Interviewer: The target is a pentatricopeptide repeat-containing protein from Pentapetalae, possibly a single domain of it: MLLLSQLGLTSVLLSTKFISLVIHVYSSMDYARKLFDTMSQRDVFLWNAMIKGYADVGPCQEAVTLFKDMHQTGFLPDNHTFPSVVRSCSVISAFREGTEVHCFC

The starting design is a 77-residue minibinder: SRLLEERNELLREIKSPEPPTEEWLLEHARRIYDLGERVKKEGTEEDRKQAAELIDYLAERIYEFMEEEEERERRSQ

Computed backbone of the complex, before any changes:
């Protein structure tokens, strides 16, 4: 399987949709993460899809990590981002005996 | 089963010899997504594996499209 790492607005749209499809159908985030890491450009929809995928499939800690990365790279989280991050924070907090792992929600 | 019939129809279409367009690729990605929704709701793990295999075939068509777009761009320079 060759990488979808090349080029142009059309390619970014297709790559984003393909990764979203992978997240939806595969039972783990491994393939989606490999594709995500090889892209040279990412849009907000891709960030949200990855964060939601980790929140839904696991591990939830990666959803929180990607949320921080999204913010640090200059993309502003939006109303599609926050529900997934809040759910991940709640799962992590419950796992640590109710001690909440603080994240910007 | 009905899910297998839909999966086989999608596979046949994805293997079509016609050169793919961006719109065709997006439509087939959407149809696989919809099949995945139904598989999660009412399918078995085998149904999920068979739906996931469509993704691999679609990826080959996407790569074909991207190579053709890259070649066309190079020639127009």
């Amino acid at each position: 399987m060759l990488l979808l790492s090349q080029l142009g607005l059309t390619s970014v749209l297709l790559s984003t949709k393909f990764i979203s499809l992978v997240i939806h159908v595969y039972s783990s985030m491994d393939y989606a993460r490999k594709l995500f890491d090889t892209m040279s450009q990412r849009d907000v929809f891709l960030w949200n899809a990855m964060i939601k995928g980790y929140a839904d499939v696991g591990p939830c800690q990666e959803a929180v990590t990607l949320f921080k990365d999204m913010h640090q790279t200059g993309f502003l989280p939006d109303n599609h981002t926050f529900p997934s991050v809040v759910r991940s924070c709640s799962v992590i907090s419950a796992f640590r005996e109710g001690t909440e792992v603080h994240c910007f929600c | 089963s009905r899910l297998l019939e839909e999966r086989n129809e999608l596979l046949r279409e994805i293997k079509s010899p016609e050169p793919p367009t961006e719109e065709w690729l997006l439509e087939h990605a959407r149809r696989i997504y919809d099949l995945g929704e139904r598989v999660k709701k009412e399918g078995t793990e085998e149904d999920r594996k068979q739906a996931a295999e469509l993704i691999d075939y679609l990826a080959e068509r996407i790569y074909e499209f991207m190579e053709e777009e890259e070649e066309r761009e190079r020639r127009s320079q």

What is the site like?

Designer: It is mostly helical. The target offers hydrophobic side chains such as Leu14, Phe18 and Leu21, polar ones such as Gln6, Lys17 and His24, and loop residues including Ser11 and Tyr26. All the structures and binding outcomes here are computed, and none has been measured.

Interviewer: The first round is L26M, in the binder's second helix. What happens?

Designer: It is predicted to improve binding and becomes the baseline. The starting design has no reliable placement on the target, whereas Met26 settles against the target's Leu13, Leu14 and Lys17. A flexible, nonpolar side chain plausibly suits those leucines and the lysine's hydrocarbon stem, though there are no earlier contacts to compare.

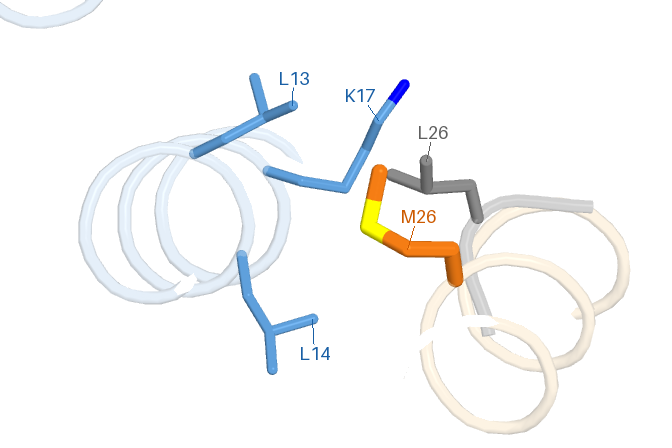
L26M beside target Leu13, Leu14 and Lys17, with the old side chain gray, the new one orange and target residues blue. In every panel, a dashed line is a polar contact in that particular model; only those that persist from model to model count as bonds in the text.

Interviewer: What about R48M/I55A, in the third helix?

Designer: The pair is predicted to impair binding severely. In the baseline, Arg48 hydrogen-bonds to the backbone of target Val25, and Ile55 nestles among target Phe18, Leu21, Val22, Val25 and Tyr26. Methionine cannot donate that bond and alanine fills far less space. The variant has no dependable pose, and either edit could be responsible.

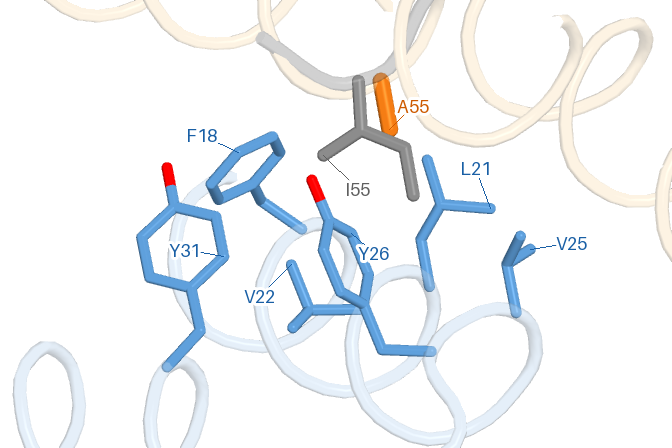
I55A, with the variant laid onto the earlier pose, near target Phe18, Leu21, Val22, Val25, Tyr26 and Tyr31.

Interviewer: And A52W, on the same helix?

Designer: That is predicted to impair binding greatly. Ala52 lies against target Tyr26, and with tryptophan the binder's placement becomes uncertain. The large ring may be hard to accommodate where a methyl group suffices.

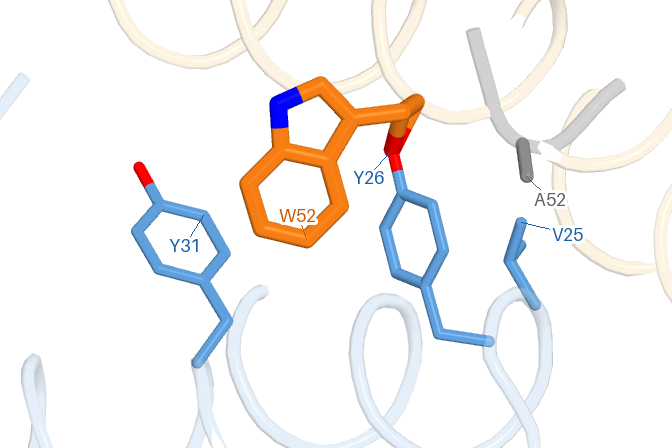
A52W with target Val25, Tyr26 and Tyr31.

Interviewer: How does I55M fare?

Designer: It is predicted to impair binding sharply, leaving no trustworthy pose. Methionine is hydrophobic too, so I infer that the target patch from Phe18 to Tyr26 prefers isoleucine's compact, branched shape.

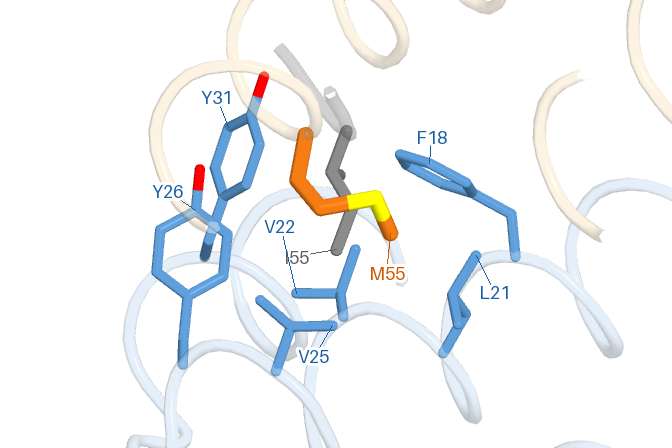
I55M among target Phe18, Leu21, Val22, Val25, Tyr26 and Tyr31.

Interviewer: Next is E73A, near the end of the third helix.

Designer: This edit is predicted to impair binding, and the pose becomes unreliable. Glu73 has no consistent contact with the target, so the contacts don't explain it.

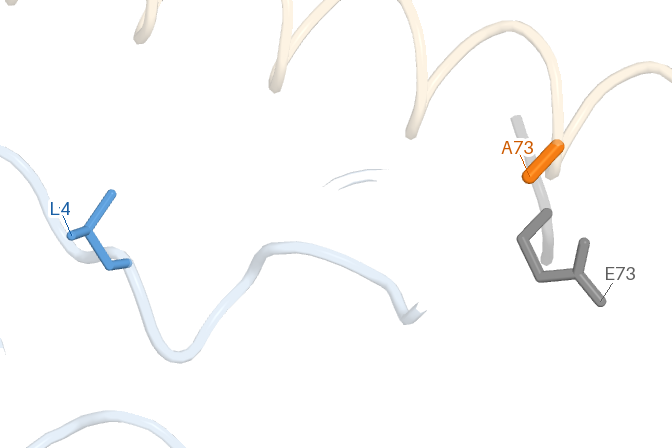
E73A with target Leu4.

Interviewer: What does M26L/I62F do?

Designer: Together they are predicted to impair binding. Met26 covers target Leu13, Leu14 and Lys17, while Ile62 meets target Leu14 and Phe18. The variant cannot be placed with confidence. Phenylalanine might crowd that surface, but its effect can't be separated from the return to leucine.

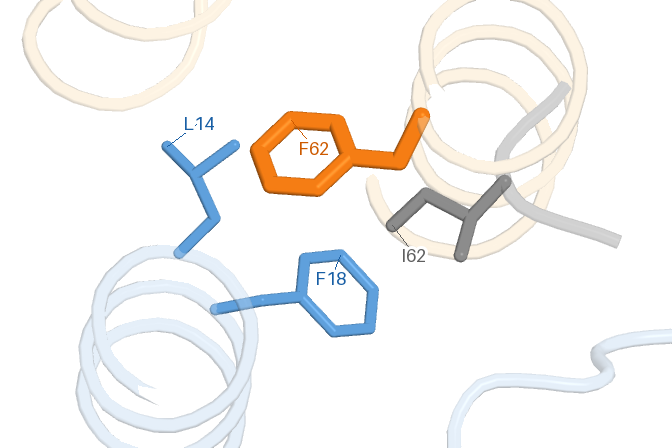
I62F beside target Leu14 and Phe18.

Interviewer: And K40F/Y63F?

Designer: They are predicted to impair binding heavily, with no settled pose. Lys40, in the second helix, rests against target His24 and hydrogen-bonds to both its backbone and side chain. Phenylalanine cannot make those bonds. Tyr63 has no stable target contact, so I suspect the lysine's loss, although neither edit is isolated.

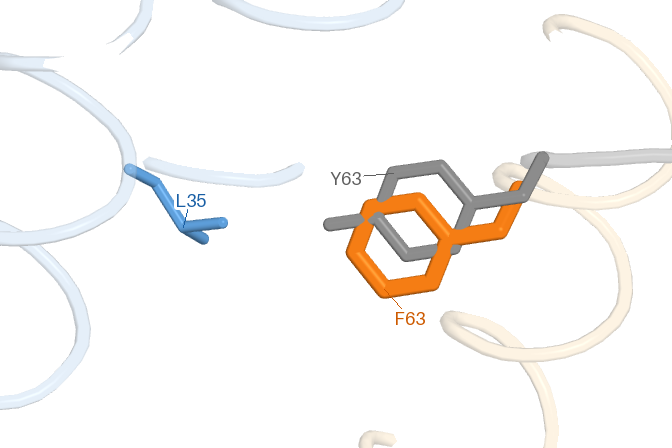
Y63F with target Leu35.

Interviewer: Now M66S, in the third helix.

Designer: It is predicted to improve binding greatly, and it becomes the baseline. Met66 only grazes target Ser11, while Ser66 lies lightly against target Gln6, Leu9 and Thr10. Elsewhere, binder Glu22 trades contact with target Thr10 for a hydrogen bond to Ser11, binder Tyr63 reaches target Gln6, and binder Ile62 leaves target Leu14. The smaller, polar side chain seems to let the binder sit differently.

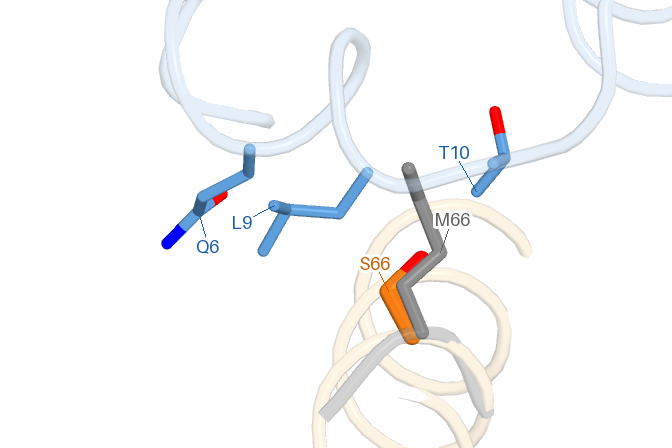
M66S, with the old binder laid onto the new pose, near target Gln6, Leu9 and Thr10.

Interviewer: What follows from Y63G?

Designer: It is predicted to improve binding, so it carries forward. Tyr63 leans on target Gln6, which glycine scarcely reaches. Removing the ring may give that end of the target room, but the contacts alone don't explain the gain, and glycine usually costs some helix stability.

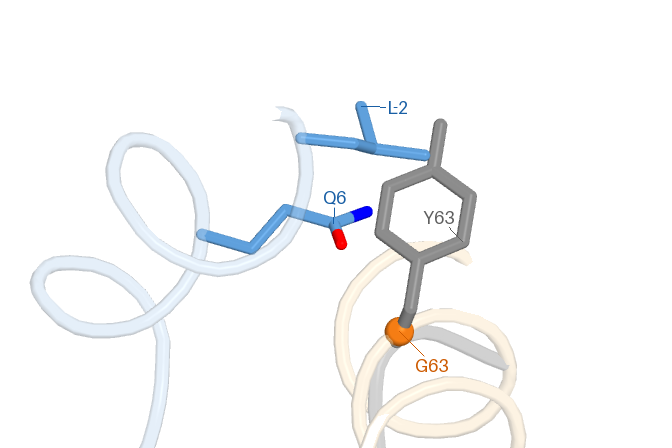
Y63G with target Leu2 and Gln6.

Interviewer: What about Y33S, in the second helix?

Designer: That edit is predicted to impair binding severely. Tyr33 lies against target Leu21 and His24, and its backbone hydrogen-bonds to His24. Serine gives no reliable pose. It has the same backbone, so the missing ring is the likely cause.

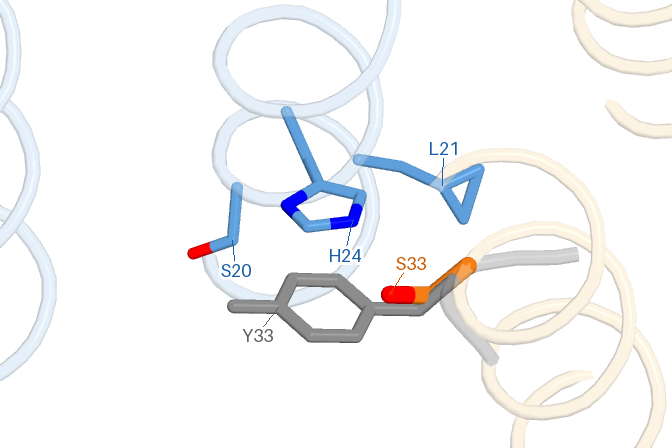
Y33S near target Ser20, Leu21 and His24.

Interviewer: And Y33Q?

Designer: Glutamine is predicted to impair binding. It still touches target His24 and gains a hydrogen bond to target Lys17, but loses the Leu21 contact and the backbone bond. Binder Glu37 and Lys40 also lose hydrogen bonds to His24. The new bond apparently cannot make up for disturbing that network.

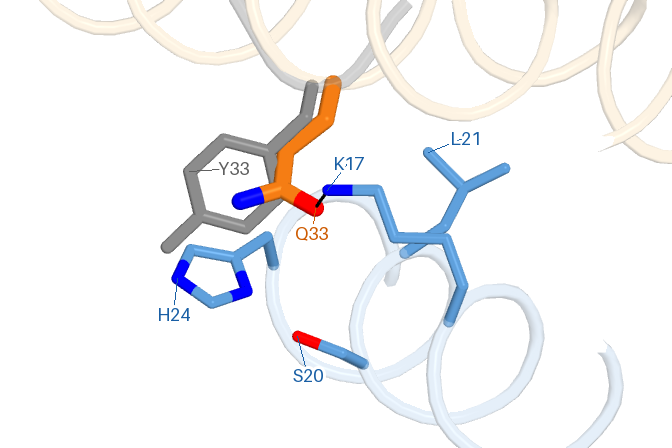
Y33Q with target Lys17, Ser20, Leu21 and His24.

Interviewer: Then comes Y33F/F65E.

Designer: The combination is predicted to impair binding greatly, and its placement is uncertain. Phenylalanine keeps a ring where Tyr33 meets target Leu21 and His24, but lacks the hydroxyl. In the third helix, glutamate puts a charge where Phe65 covers target Leu14. That looks the harsher change, though this round cannot establish it.

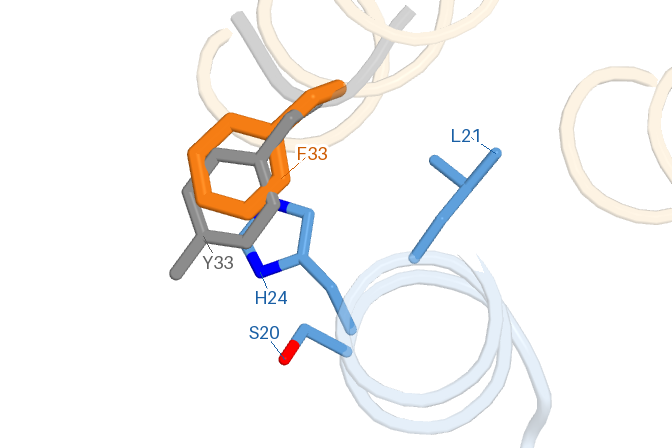
Y33F beside target Ser20, Leu21 and His24.

Interviewer: How about R48W?

Designer: Alone, it is predicted to impair binding sharply, with no convincing pose. Arg48's long, polar side chain reaches the backbone of target Val25, and a rigid tryptophan probably cannot reproduce that hydrogen bond.

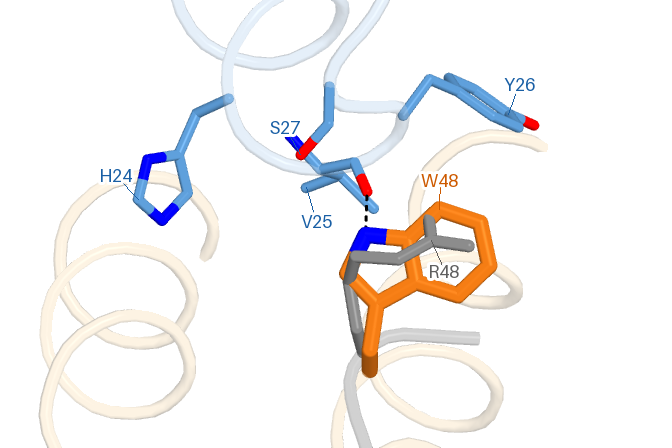
R48W near target His24, Val25, Tyr26 and Ser27.

Interviewer: What happens with A29I/E70A?

Designer: The pair is predicted to improve binding, and both edits join the baseline. In the second helix, Ala29 touches only target Lys17, whereas Ile29 also reaches Phe18 and Leu21. In the third, residue 70 just brushes target Leu9 before and after. Fuller hydrophobic packing is a plausible explanation, but removing the glutamate could contribute.

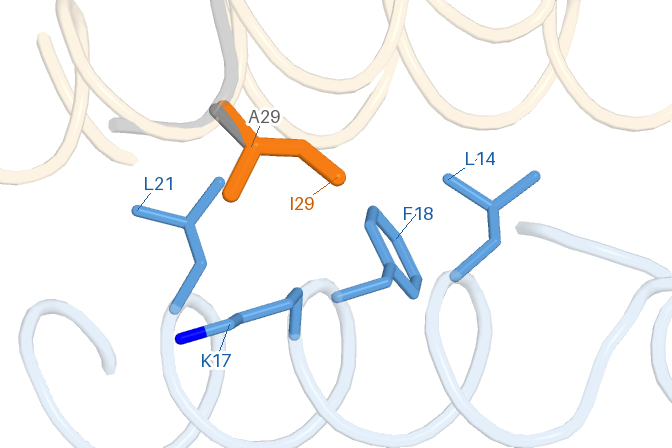
A29I with target Leu14, Lys17, Phe18 and Leu21.

Interviewer: And R30D/A52W?

Designer: These are predicted to impair binding. Arg30, in the second helix, has no lasting target contact, while Asp30 forms a salt bridge with target Lys17. Trp52 keeps alanine's contact with target Tyr26, adds one with Val25 and hydrogen-bonds to its backbone. However, binder Arg48 loses its own bond to that backbone, and binder Ile55 loses target Val22. The tryptophan may displace more useful contacts, which would fit its earlier result, though aspartate's share is unknown.

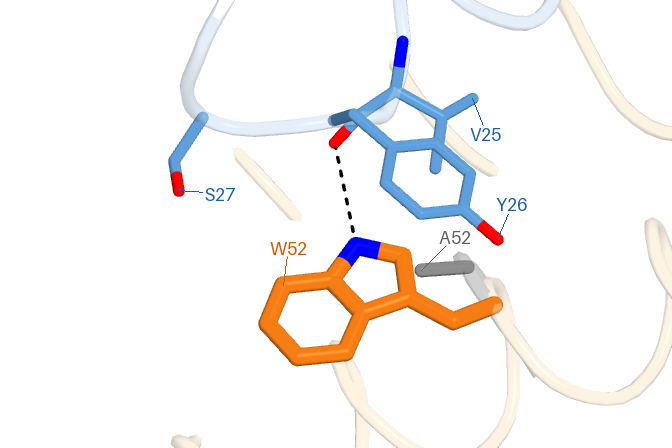
A52W beside target Val25, Tyr26 and Ser27.

Interviewer: What does M26L do on its own?

Designer: It is predicted to leave binding about the same, so the baseline keeps methionine. Leucine covers the same target residues, Leu13, Leu14 and Lys17, although binder Ser66 loses a hydrogen bond it makes in this baseline to the backbone of target Gln6. Methionine's early advantage seems to depend on the rest of the design.

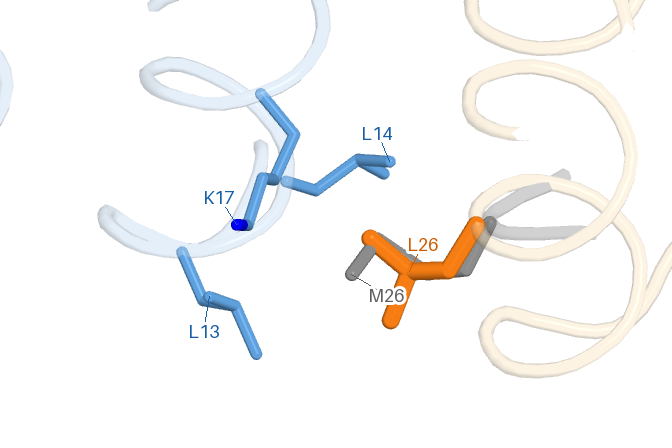
M26L with target Leu13, Leu14 and Lys17.

Interviewer: And next door, L25V?

Designer: Valine is predicted to impair binding. Both side chains touch target Leu14, but binder Glu22 loses its bond to target Ser11, and binder Ala59 loses target Leu2 and Phe18. Binder Ile62 gains target Leu7. The shorter side chain may shift how the helices sit.

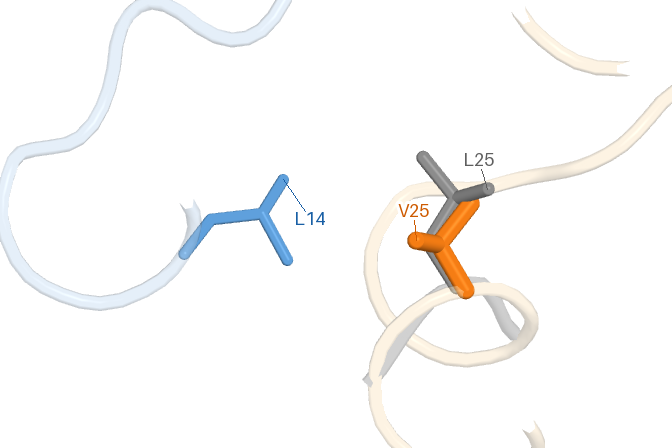
L25V beside target Leu14.

Interviewer: What about Y33W?

Designer: Binding is predicted to stay roughly unchanged, and tyrosine remains. Tryptophan preserves the contacts with target Leu21 and His24, including the backbone hydrogen bond, and adds target Ser20. A larger ring appears to fit without bringing a benefit.

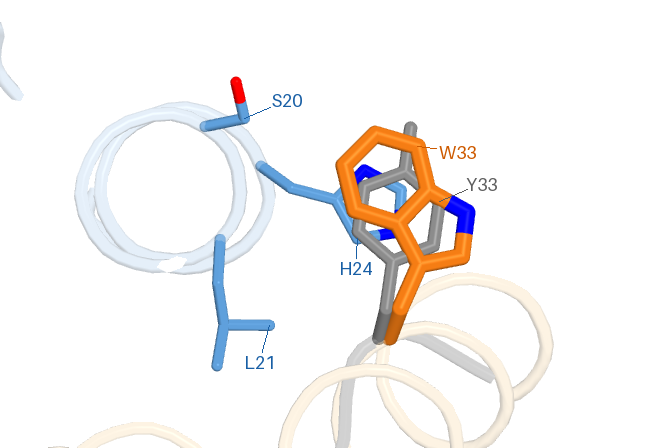
Y33W with target Ser20, Leu21 and His24.

Interviewer: And Y33H?

Designer: It too is predicted to make little difference, so the baseline stands. Histidine gives up target Leu21 but keeps the packing and backbone bond with His24. Set beside serine and glutamine, this suggests that a ring against His24 is what matters, although those edits are made on an earlier baseline, without Ile29 covering Leu21.

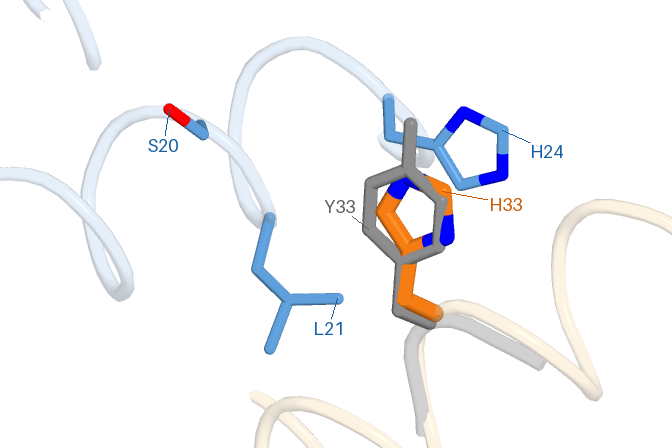
Y33H with target Ser20, Leu21 and His24.

Interviewer: Which design comes out best overall?

Designer: The one carrying L26M/A29I/Y63G/M66S/E70A. It is predicted to bind far better than the start, and its modelled interface is confident. Its sequence is: SRLLEERNELLREIKSPEPPTEEWLMEHIRRIYDLGERVKKEGTEEDRKQAAELIDYLAERIGEFSEEEAERERRSQ

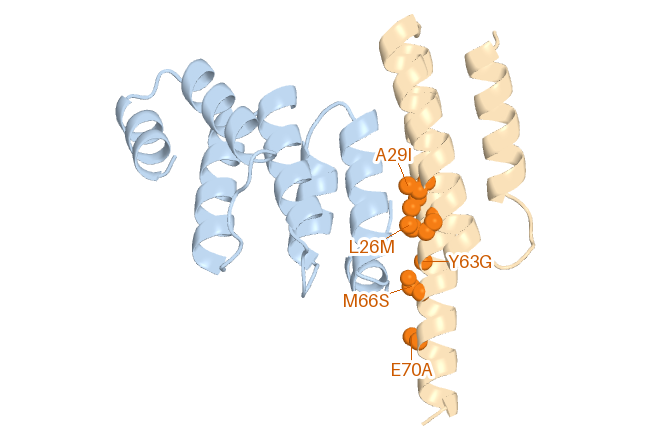
The final complex, with the target pale blue, the binder pale orange and side chains that differ from the start as orange spheres.

Interviewer: So what does this target want from a binder?

Designer: The predictions favor hydrophobic coverage by the second and third helices. Binder Leu25, methionine or leucine at 26, and Phe65 cover target Leu14. Ile29, Ile32, Ile55, Ala59 and Ile62 line the surface formed by target Leu2, Phe18 and Leu21. Shape seems to count, particularly isoleucine at 55 and leucine at 25.

Around that core, they favor tyrosine, tryptophan or histidine at binder position 33, with Lys40 and the Glu37 backbone bonding to target His24. Binder Arg48 bonds to the backbone of target Val25, Asp56 to target Tyr26, Glu22 to target Ser11, and Ser66 and Glu67 to target Gln6. Several of these positions are never edited alone, so their roles rest on modelled contacts.

Small residues are favored at binder positions 52, 63 and 66. The predictions argue against tryptophan at 48 or 52, serine or glutamine at 33, and adding new polar contacts at the expense of the existing ones around target His24 and Val25.